# A nanobody against a bacterial MIP18 family-like domain

A helical glutamate stands out on this bacterial MIP18 family-like domain-containing protein: it carries a negative charge in a site otherwise rich in phenylalanine, proline, leucine and methionine. The binder is a nanobody (VHH). Every structure and binding effect described here is computed, and none is measured.

Target sequence: MDLKDKVIERLKTVIDAETGMDVISMRLIKDLMITNESKVSFKFRPSSSVCPLVFPLAFKIQKAVKEIEEVKELKMVVTDHQMSEELNNLLRAD

Starting nanobody: QVQLVESGGGLVQPGGSLRLSCAASGFSFPIFLFAWFRQAPGKEREGVSWLVITRRKMTYVDSVKDRFTISRHNANNTVYLQMNMLKPEDTAIYYCAALTTPDLDSGVFFLFYWGQGTQVTVSS

The predicted pose of the binder on its target:
Amino acid sequence: MDLKDKVIERLKTVIDAETGMDVISMRLIKDLMITNESKVSFKFRPSSSVCPLVFPLAFKIQKAVKEIEEVKELKMVVTDHQMSEELNNLLRAD
Amino acid sequence: QVQLVESGGGLVQPGGSLRLSCAASGFSFPIFLFAWFRQAPGKEREGVSWLVITRRKMTYVDSVKDRFTISRHNANNTVYLQMNMLKPEDTAIYYCAALTTPDLDSGVFFLFYWGQGTQVTVSS
Repeated sequence: MDLKDKVIERLKTVIDAETGMDVISMRLIKDLMITNESKVSFKFRPSSSVCPLVFPLAFKIQKAVKEIEEVKELKMVVTDHQMSEELNNLLRAD
Repeated sequence: QVQLVESGGGLVQPGGSLRLSCAASGFSFPIFLFAWFRQAPGKEREGVSWLVITRRKMTYVDSVKDRFTISRHNANNTVYLQMNMLKPEDTAIYYCAALTTPDLDSGVFFLFYWGQGTQVTVSS
């Protein structure tokens, strides 16, 4: 299983608490890219532009991908949310 | 039991001021972020202002910048929204929310929203 498939399978375990559906099935993960078999990047586009549940979900997504052993670097950007700038600052700070 | 109670709304003339309060109680973990939202009739709920406690960073949407001030009293977990130079377009039900975490690195967060809201009406 290559790294892209591992990322997708791991993200299928991340459930949006409001819908009970995983983030892959809800198409919240955009532009997923693997570079040098170890660098992961994607956009996270929340289903709501205002709901504060974006915070716990974004951290769950980040944690799930970072737990994959082969992942050496993750660039995740939250888009299309009123609080995206603040959330992105927090996600970069770890 | 966790509670968020909004208060301080009312009817005010354009150019007037109101101070909203959100009393937060019953939390098991430190509050990381407070946020104020509002919902006008026929519109989606929107964020207005939020405060990240650990960074003491206050953020405002452009439509309220320089008119609204978010603040917090450390001792009692009460958040305020001072609203000055109020306009008819500020008319809405105002809500607060709080996000807590035992440890930011844990990725574990508890979100608490909304109280009943408090009505702000700006009309002559």

Numbering runs sequentially along each chain, rather than by an antibody scheme. Initially, the binder's CDR2 meets that glutamate, the target's Glu86, while CDR3 covers the target's Pro52, Leu53, Phe55, Pro56 and Phe59. Each variant is built on the best design so far, called the current lead, and compared with it. All mutations are in the binder.

## L33V

Problem: How does the starting design fare with L33V in CDR1?

Solution: It comes out behind in the prediction. Leu33 rests against the target's Phe55, whereas the valine variant has no reliable pose. The shorter side chain may not reach far enough.

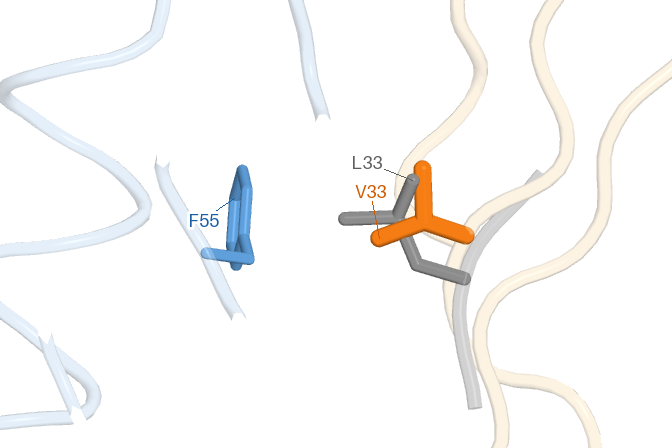
L33V is shown near Phe55, with the old side chain gray, the new one orange and target residues blue. Only one of the repeated predictions is pictured each time, with dashes for its possible hydrogen bonds; only those that persist from model to model count as bonds in the text.

## T59N, G107H and F109Y

Problem: What follows from T59N in CDR2 with G107H and F109Y in CDR3?

Solution: The prediction puts this variant behind, with no dependable placement. Binder Thr59 and Gly107 only graze the target's Glu86 and Phe59, respectively, while Phe109 lies against its Pro56 and Phe59. Added bulk or polarity could disturb that nonpolar patch, but no mutation is isolated.

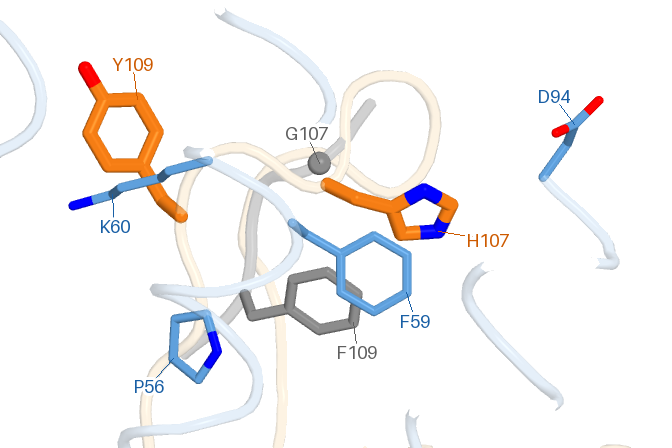
G107H and F109Y are overlaid on the earlier pose beside the target's Pro56, Phe59, Lys60 and Asp94.

## F109I

Problem: Can F109I put a branched chain in place of that CDR3 ring?

Solution: The variant falls behind, and its modelled pose is uncertain. Isoleucine is hydrophobic too, but its shape may fit the target's Pro56 and Phe59 less well than phenylalanine's in this arrangement.

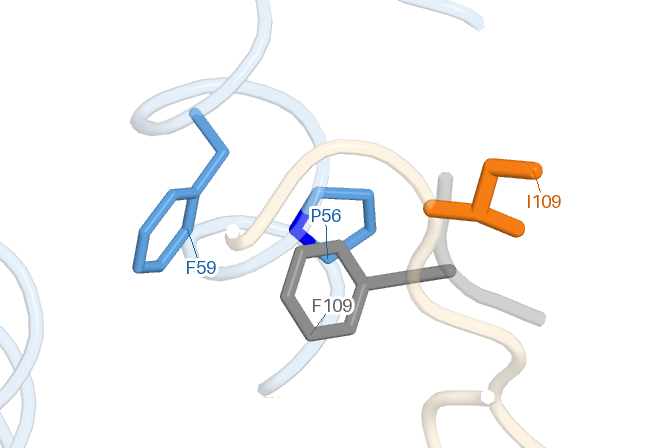
F109I appears with the target's Pro56 and Phe59.

## V52R, L99I and F109L

Problem: What happens when V52R in CDR2 joins L99I and F109L in CDR3?

Solution: This variant comes out far ahead in the prediction and becomes the current lead. Binder Arg52 keeps valine's contact with the target's Glu86, and Ile99 keeps leucine's with Phe55. Leu109 has no lasting contact. Arginine's positive charge plausibly suits the glutamate, although no salt bridge is seen and the credit cannot be divided.

The pose also moves. Binder Leu33 trades the target's Phe55 for Met83, and binder Leu111 leaves Pro52 and Leu53. Framework Glu44 now hydrogen-bonds to the target's Ser48 and touches its Val50.

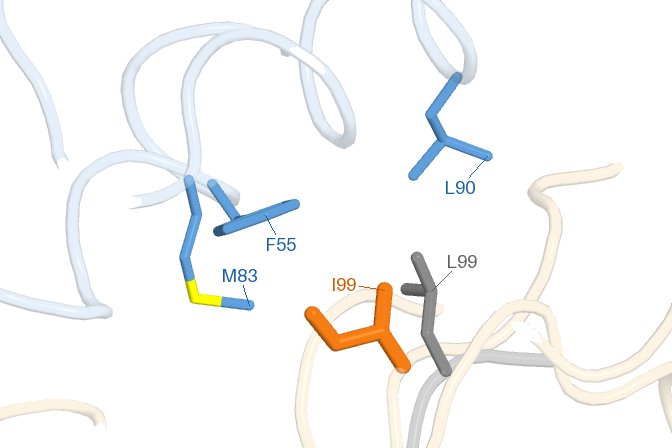
L99I is shown by the target's Phe55, Met83 and Leu90, with the old binder overlaid on the new pose.

## F32I and R52Y

Problem: How do F32I in CDR1 and R52Y in CDR2 fare together?

Solution: They land far behind, without a trustworthy pose. In the current lead, binder Phe32 contacts the target's Glu86 and Leu90, and Arg52 adjoins Glu86. Losing the ring, the charge or both could be responsible.

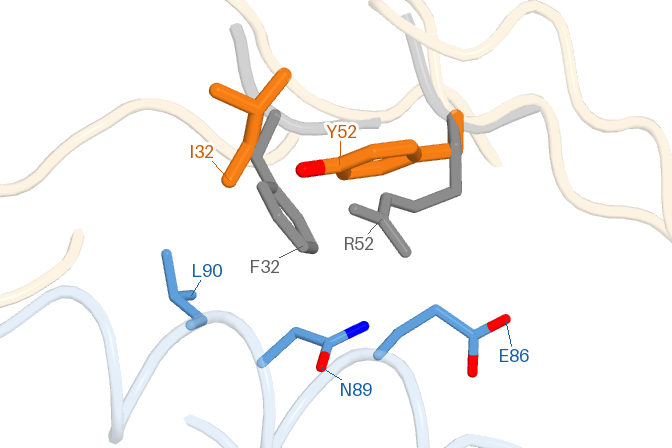
R52Y and F32I are superimposed on the earlier pose near the target's Glu86, Asn89 and Leu90.

## R52I, T100P and L111K

Problem: What comes of R52I with the CDR3 mutations T100P and L111K?

Solution: The prediction leaves this variant far behind and cannot place it reliably. Isoleucine removes the charge beside the target's Glu86, while lysine introduces one where leucine meets the target's Phe59. Proline restricts the backbone where threonine brushes the target's Leu90. Any of these might hurt.

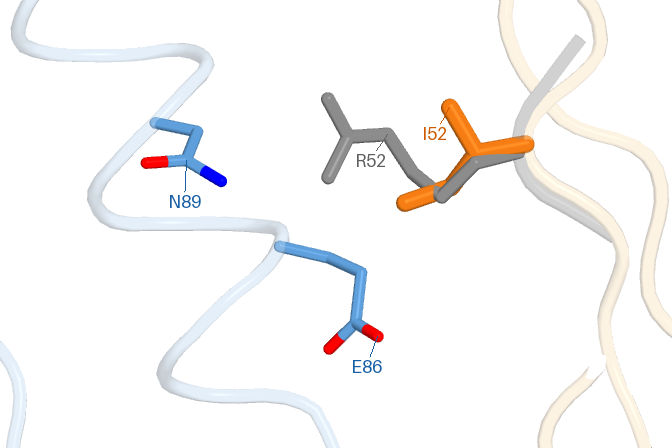
R52I is laid over the earlier pose with the target's Glu86 and Asn89.

## T59R and T101M

Problem: Do the longer side chains of T59R in CDR2 and T101M in CDR3 help?

Solution: The pair comes out far behind, with no settled pose. Binder Thr59 only skims the target's Glu86, and Thr101 its Leu90. Arginine and methionine look like chemical matches for those neighbors, and the contacts do not explain the loss.

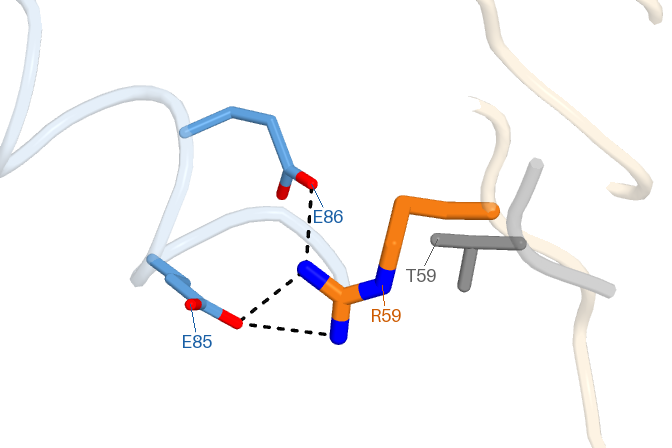
T59R is drawn beside the target's Glu85 and Glu86.

## F110A

Problem: What is the effect of trimming a CDR3 ring with F110A?

Solution: The variant moves ahead in the prediction, so Ala110 is carried forward. Phe110 makes no consistent contact, yet alanine nestles against the target's Phe59 and Leu90. A small side chain probably lets the loop sit closer.

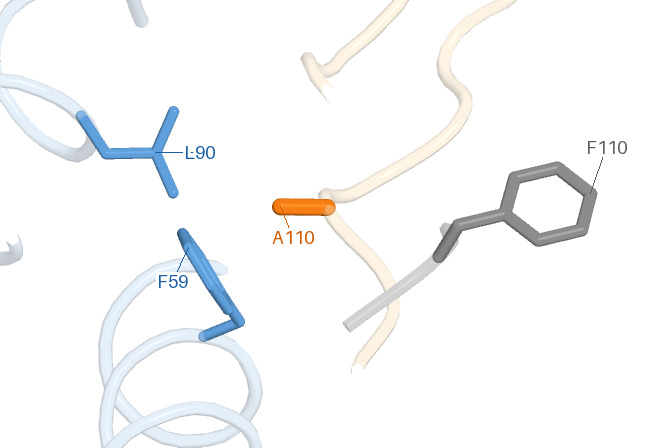
F110A appears alongside the target's Phe59 and Leu90.

## F32V, R52L and L104R

Problem: How does the current lead take F32V, R52L and L104R, one in each CDR?

Solution: It drops far behind. Val32 loses the target's Glu86 and scarcely reaches Leu90. Leu52 contacts the target's Met83 and Glu86 but offers no charge, and Arg104 gives up leucine's contacts with Ala93 and Asp94. The binder repositions: its Leu33 and Trp50 gain the target's Pro52, but its Glu44 loses the hydrogen bond to Ser48. No single cause can be picked out.

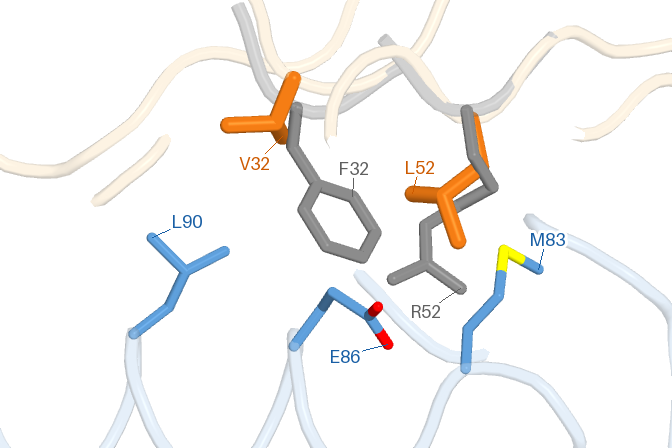
R52L and F32V are shown near the target's Met83, Glu86 and Leu90, with the old binder overlaid on the new pose.

## F112Q

Problem: Is the polar side chain of F112Q accepted in CDR3?

Solution: The prediction places it far behind. Phe112 sits against the target's Pro52, whereas glutamine only brushes Pro52, Phe55 and Pro56. This nonpolar surface probably offers an amide little in return for shedding water.

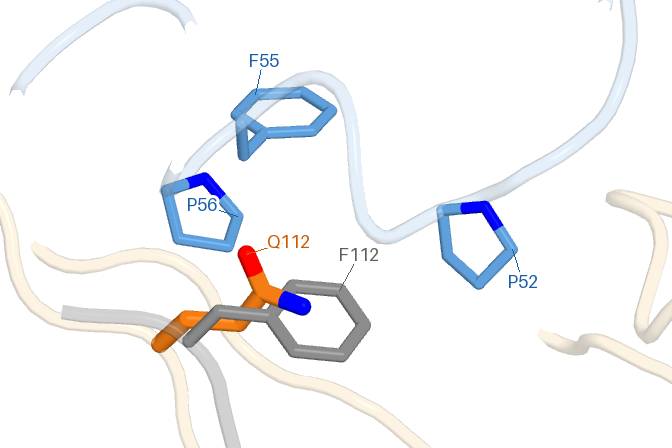
F112Q is shown with the target's Pro52, Phe55 and Pro56.

## F32H, W50L and A110I

Problem: What results from F32H in CDR1, W50L in CDR2 and A110I in CDR3?

Solution: This variant finishes far behind, its pose unresolved. Binder Trp50 spans the target's Gln82, Met83 and Glu86 and hydrogen-bonds to Glu86, a bond leucine's side chain cannot make. Histidine's polarity near the target's Leu90 or isoleucine's bulk near Phe59 may also contribute.

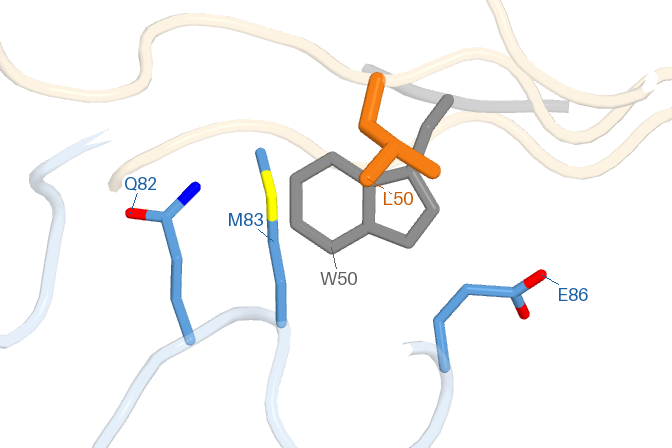
W50L is drawn by the target's Gln82, Met83 and Glu86.

## F32Y and W50M

Problem: What about F32Y and W50M at the same CDR1 and CDR2 positions?

Solution: Together they come out far behind. Tyr32 retains the target's Leu90 but loses Glu86. Met50 contacts Phe55 and Met83, giving up Gln82 and the hydrogen bond to Glu86. Binder Leu33 also leaves Met83 and Glu86. A new salt bridge from binder Lys57 to Glu86 apparently cannot compensate.

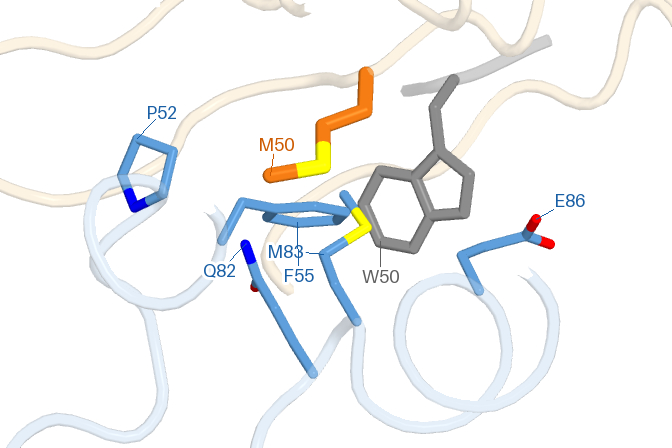
W50M appears among the target's Pro52, Phe55, Gln82, Met83 and Glu86.

## R52Y

Problem: What does R52Y do on its own?

Solution: It falls far behind in the prediction. Tyrosine contacts the target's Asn89 instead of Glu86. This isolated mutation supports the inference that a flexible, positive side chain suits this spot.

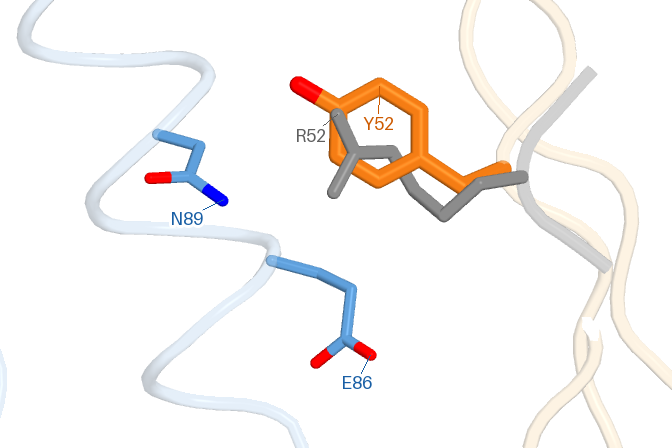
R52Y is shown beside the target's Glu86 and Asn89.

## L33S

Problem: How does a small polar residue, from L33S, fare in CDR1?

Solution: The variant trails far behind and has no credible pose. Leu33 contacts the target's Met83 and Glu86, and serine probably leaves that space underfilled.

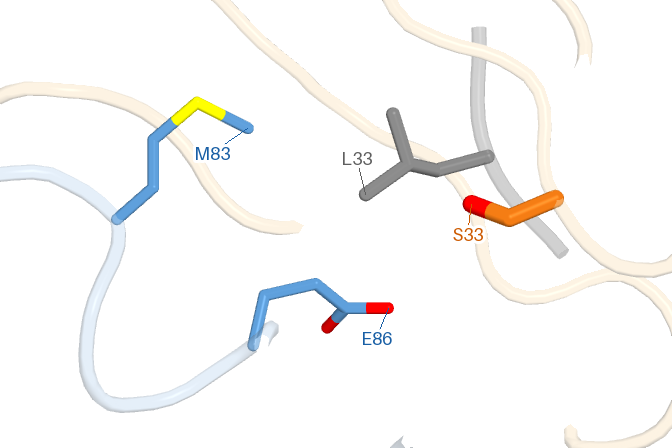
L33S is drawn with the target's Met83 and Glu86.

## L104F and F112V

Problem: What happens when L104F adds a ring to CDR3 and F112V removes one?

Solution: The pair comes out ahead in the prediction and forms the current lead. Phe104 keeps the target's Asp94 and exchanges Ala93 for Phe59, while Val112 keeps Pro52 and adds Leu53. Binder Phe32 and Ala110 gain the target's Phe55, and Leu109 gains Lys60, though Leu33 loses Met83 and Ala110 loses Leu90. CDR3 may fit better overall, but neither mutation is tested alone.

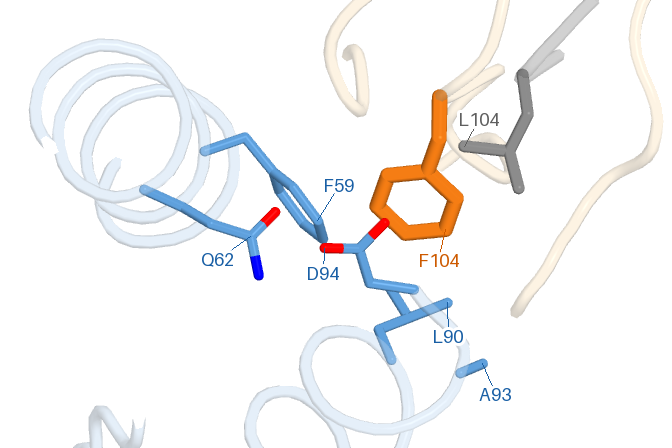
L104F is shown near the target's Phe59, Ala93 and Asp94, with the old binder overlaid on the new pose.

## L33Y and G107A

Problem: Is there room for L33Y in CDR1 and G107A in CDR3?

Solution: The prediction sets this variant far behind, with no firm placement. Tyrosine may crowd the spot where Leu33 meets the target's Glu86. Gly107 has no regular target contact, but alanine could alter the loop's shape.

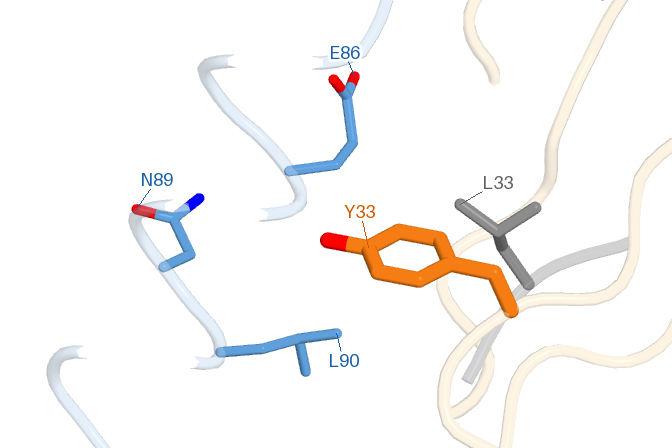
L33Y appears near the target's Glu86, Asn89 and Leu90.

## F32L and I99T

Problem: Where do F32L in CDR1 and I99T in CDR3 leave the design?

Solution: It ends up far behind. Binder Phe32 reaches the target's Phe55, Glu86 and Leu90, but leucine keeps only Leu90. Thr99 also meets Leu90, abandoning isoleucine's contact with Phe55. Binder Leu109 loses the target's Phe59 and Lys60, and Pro102 loses Leu90. Thinner hydrophobic coverage is a likely cause.

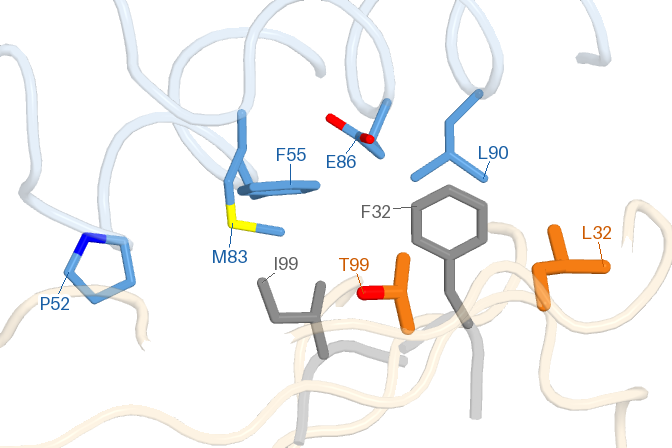
F32L and I99T are shown around the target's Phe55, Met83, Glu86 and Leu90.

## F104S

Problem: What follows when F104S makes this CDR3 residue small and polar?

Solution: The variant pulls ahead in the prediction, and Ser104 is kept. Serine makes no stable contact, whereas phenylalanine touches the target's Phe59 and Asp94. The contacts do not explain the gain, but the ring appears dispensable.

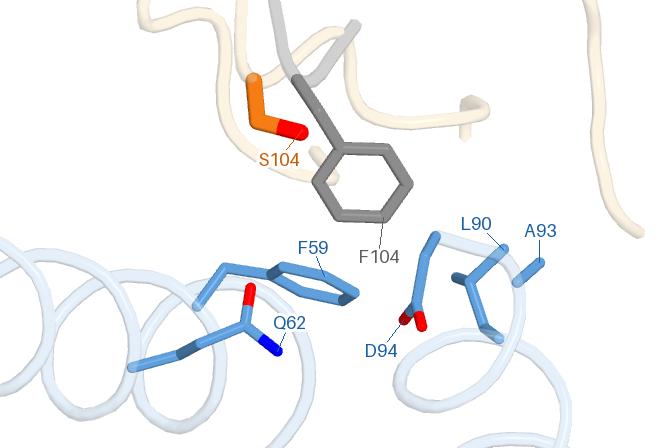
F104S is drawn near the target's Phe59, Ala93 and Asp94.

## L109F and V112I

Problem: How do the larger CDR3 side chains of L109F and V112I fare?

Solution: They come out behind, so the current lead stands. Phe109 adds the target's Lys63 to Phe59 and Lys60, and Ile112 adds Pro56 to Pro52 and Leu53. Wider contact does not account for a loss, though the extra bulk might strain the fit.

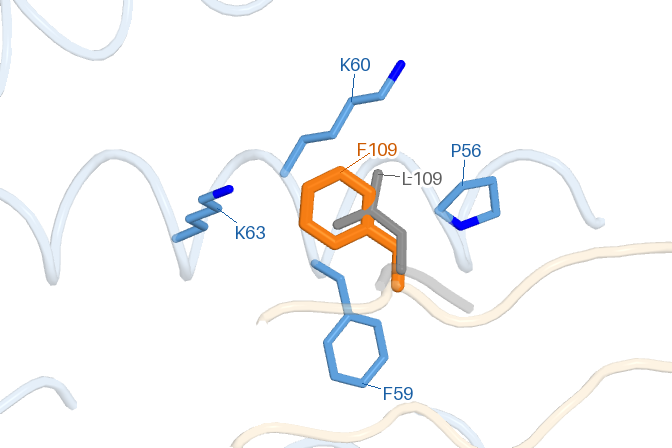
L109F appears with the target's Pro56, Phe59, Lys60 and Lys63.

## The final design

The best design carries V52R, L99I, L104S, F109L, F110A and F112V. It comes out far ahead of the start in the prediction, with a confidently modelled interface.

Final nanobody: QVQLVESGGGLVQPGGSLRLSCAASGFSFPIFLFAWFRQAPGKEREGVSWLRITRRKMTYVDSVKDRFTISRHNANNTVYLQMNMLKPEDTAIYYCAAITTPDSDSGVLALVYWGQGTQVTVSS

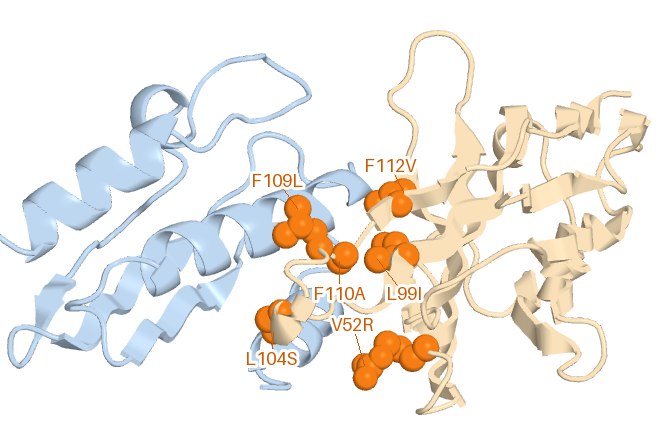
The final complex shows the target in pale blue, the binder in pale orange and side chains that differ from the start as orange spheres.

## What this target wants

Around the target's Glu86, the predictions favor binder Arg52 for positive charge, Trp50 for a broad ring and a hydrogen bond, and Leu33 for medium-sized hydrophobic bulk. Binder Lys57 forms a salt bridge with the neighboring Glu85.

The target's Phe55, Phe59 and Leu90 are best served by nonpolar partners: aromatic Phe32, aliphatic Ile99 and Leu109, Pro102, and a small Ala110. Its Pro52 takes binder Val112, Phe37 and Trp114. The framework also supplies modelled hydrogen bonds, from Glu44 to the target's Ser48 and from the Gly47 backbone to Gln82, though these go untested by mutation.

On the binder, the predictions argue against shrinking Leu33, replacing Arg52, putting a polar amide at 112 or keeping large rings at 104 and 110. Every variant that replaces Phe32 or Trp50 also falls far behind, although always alongside other mutations.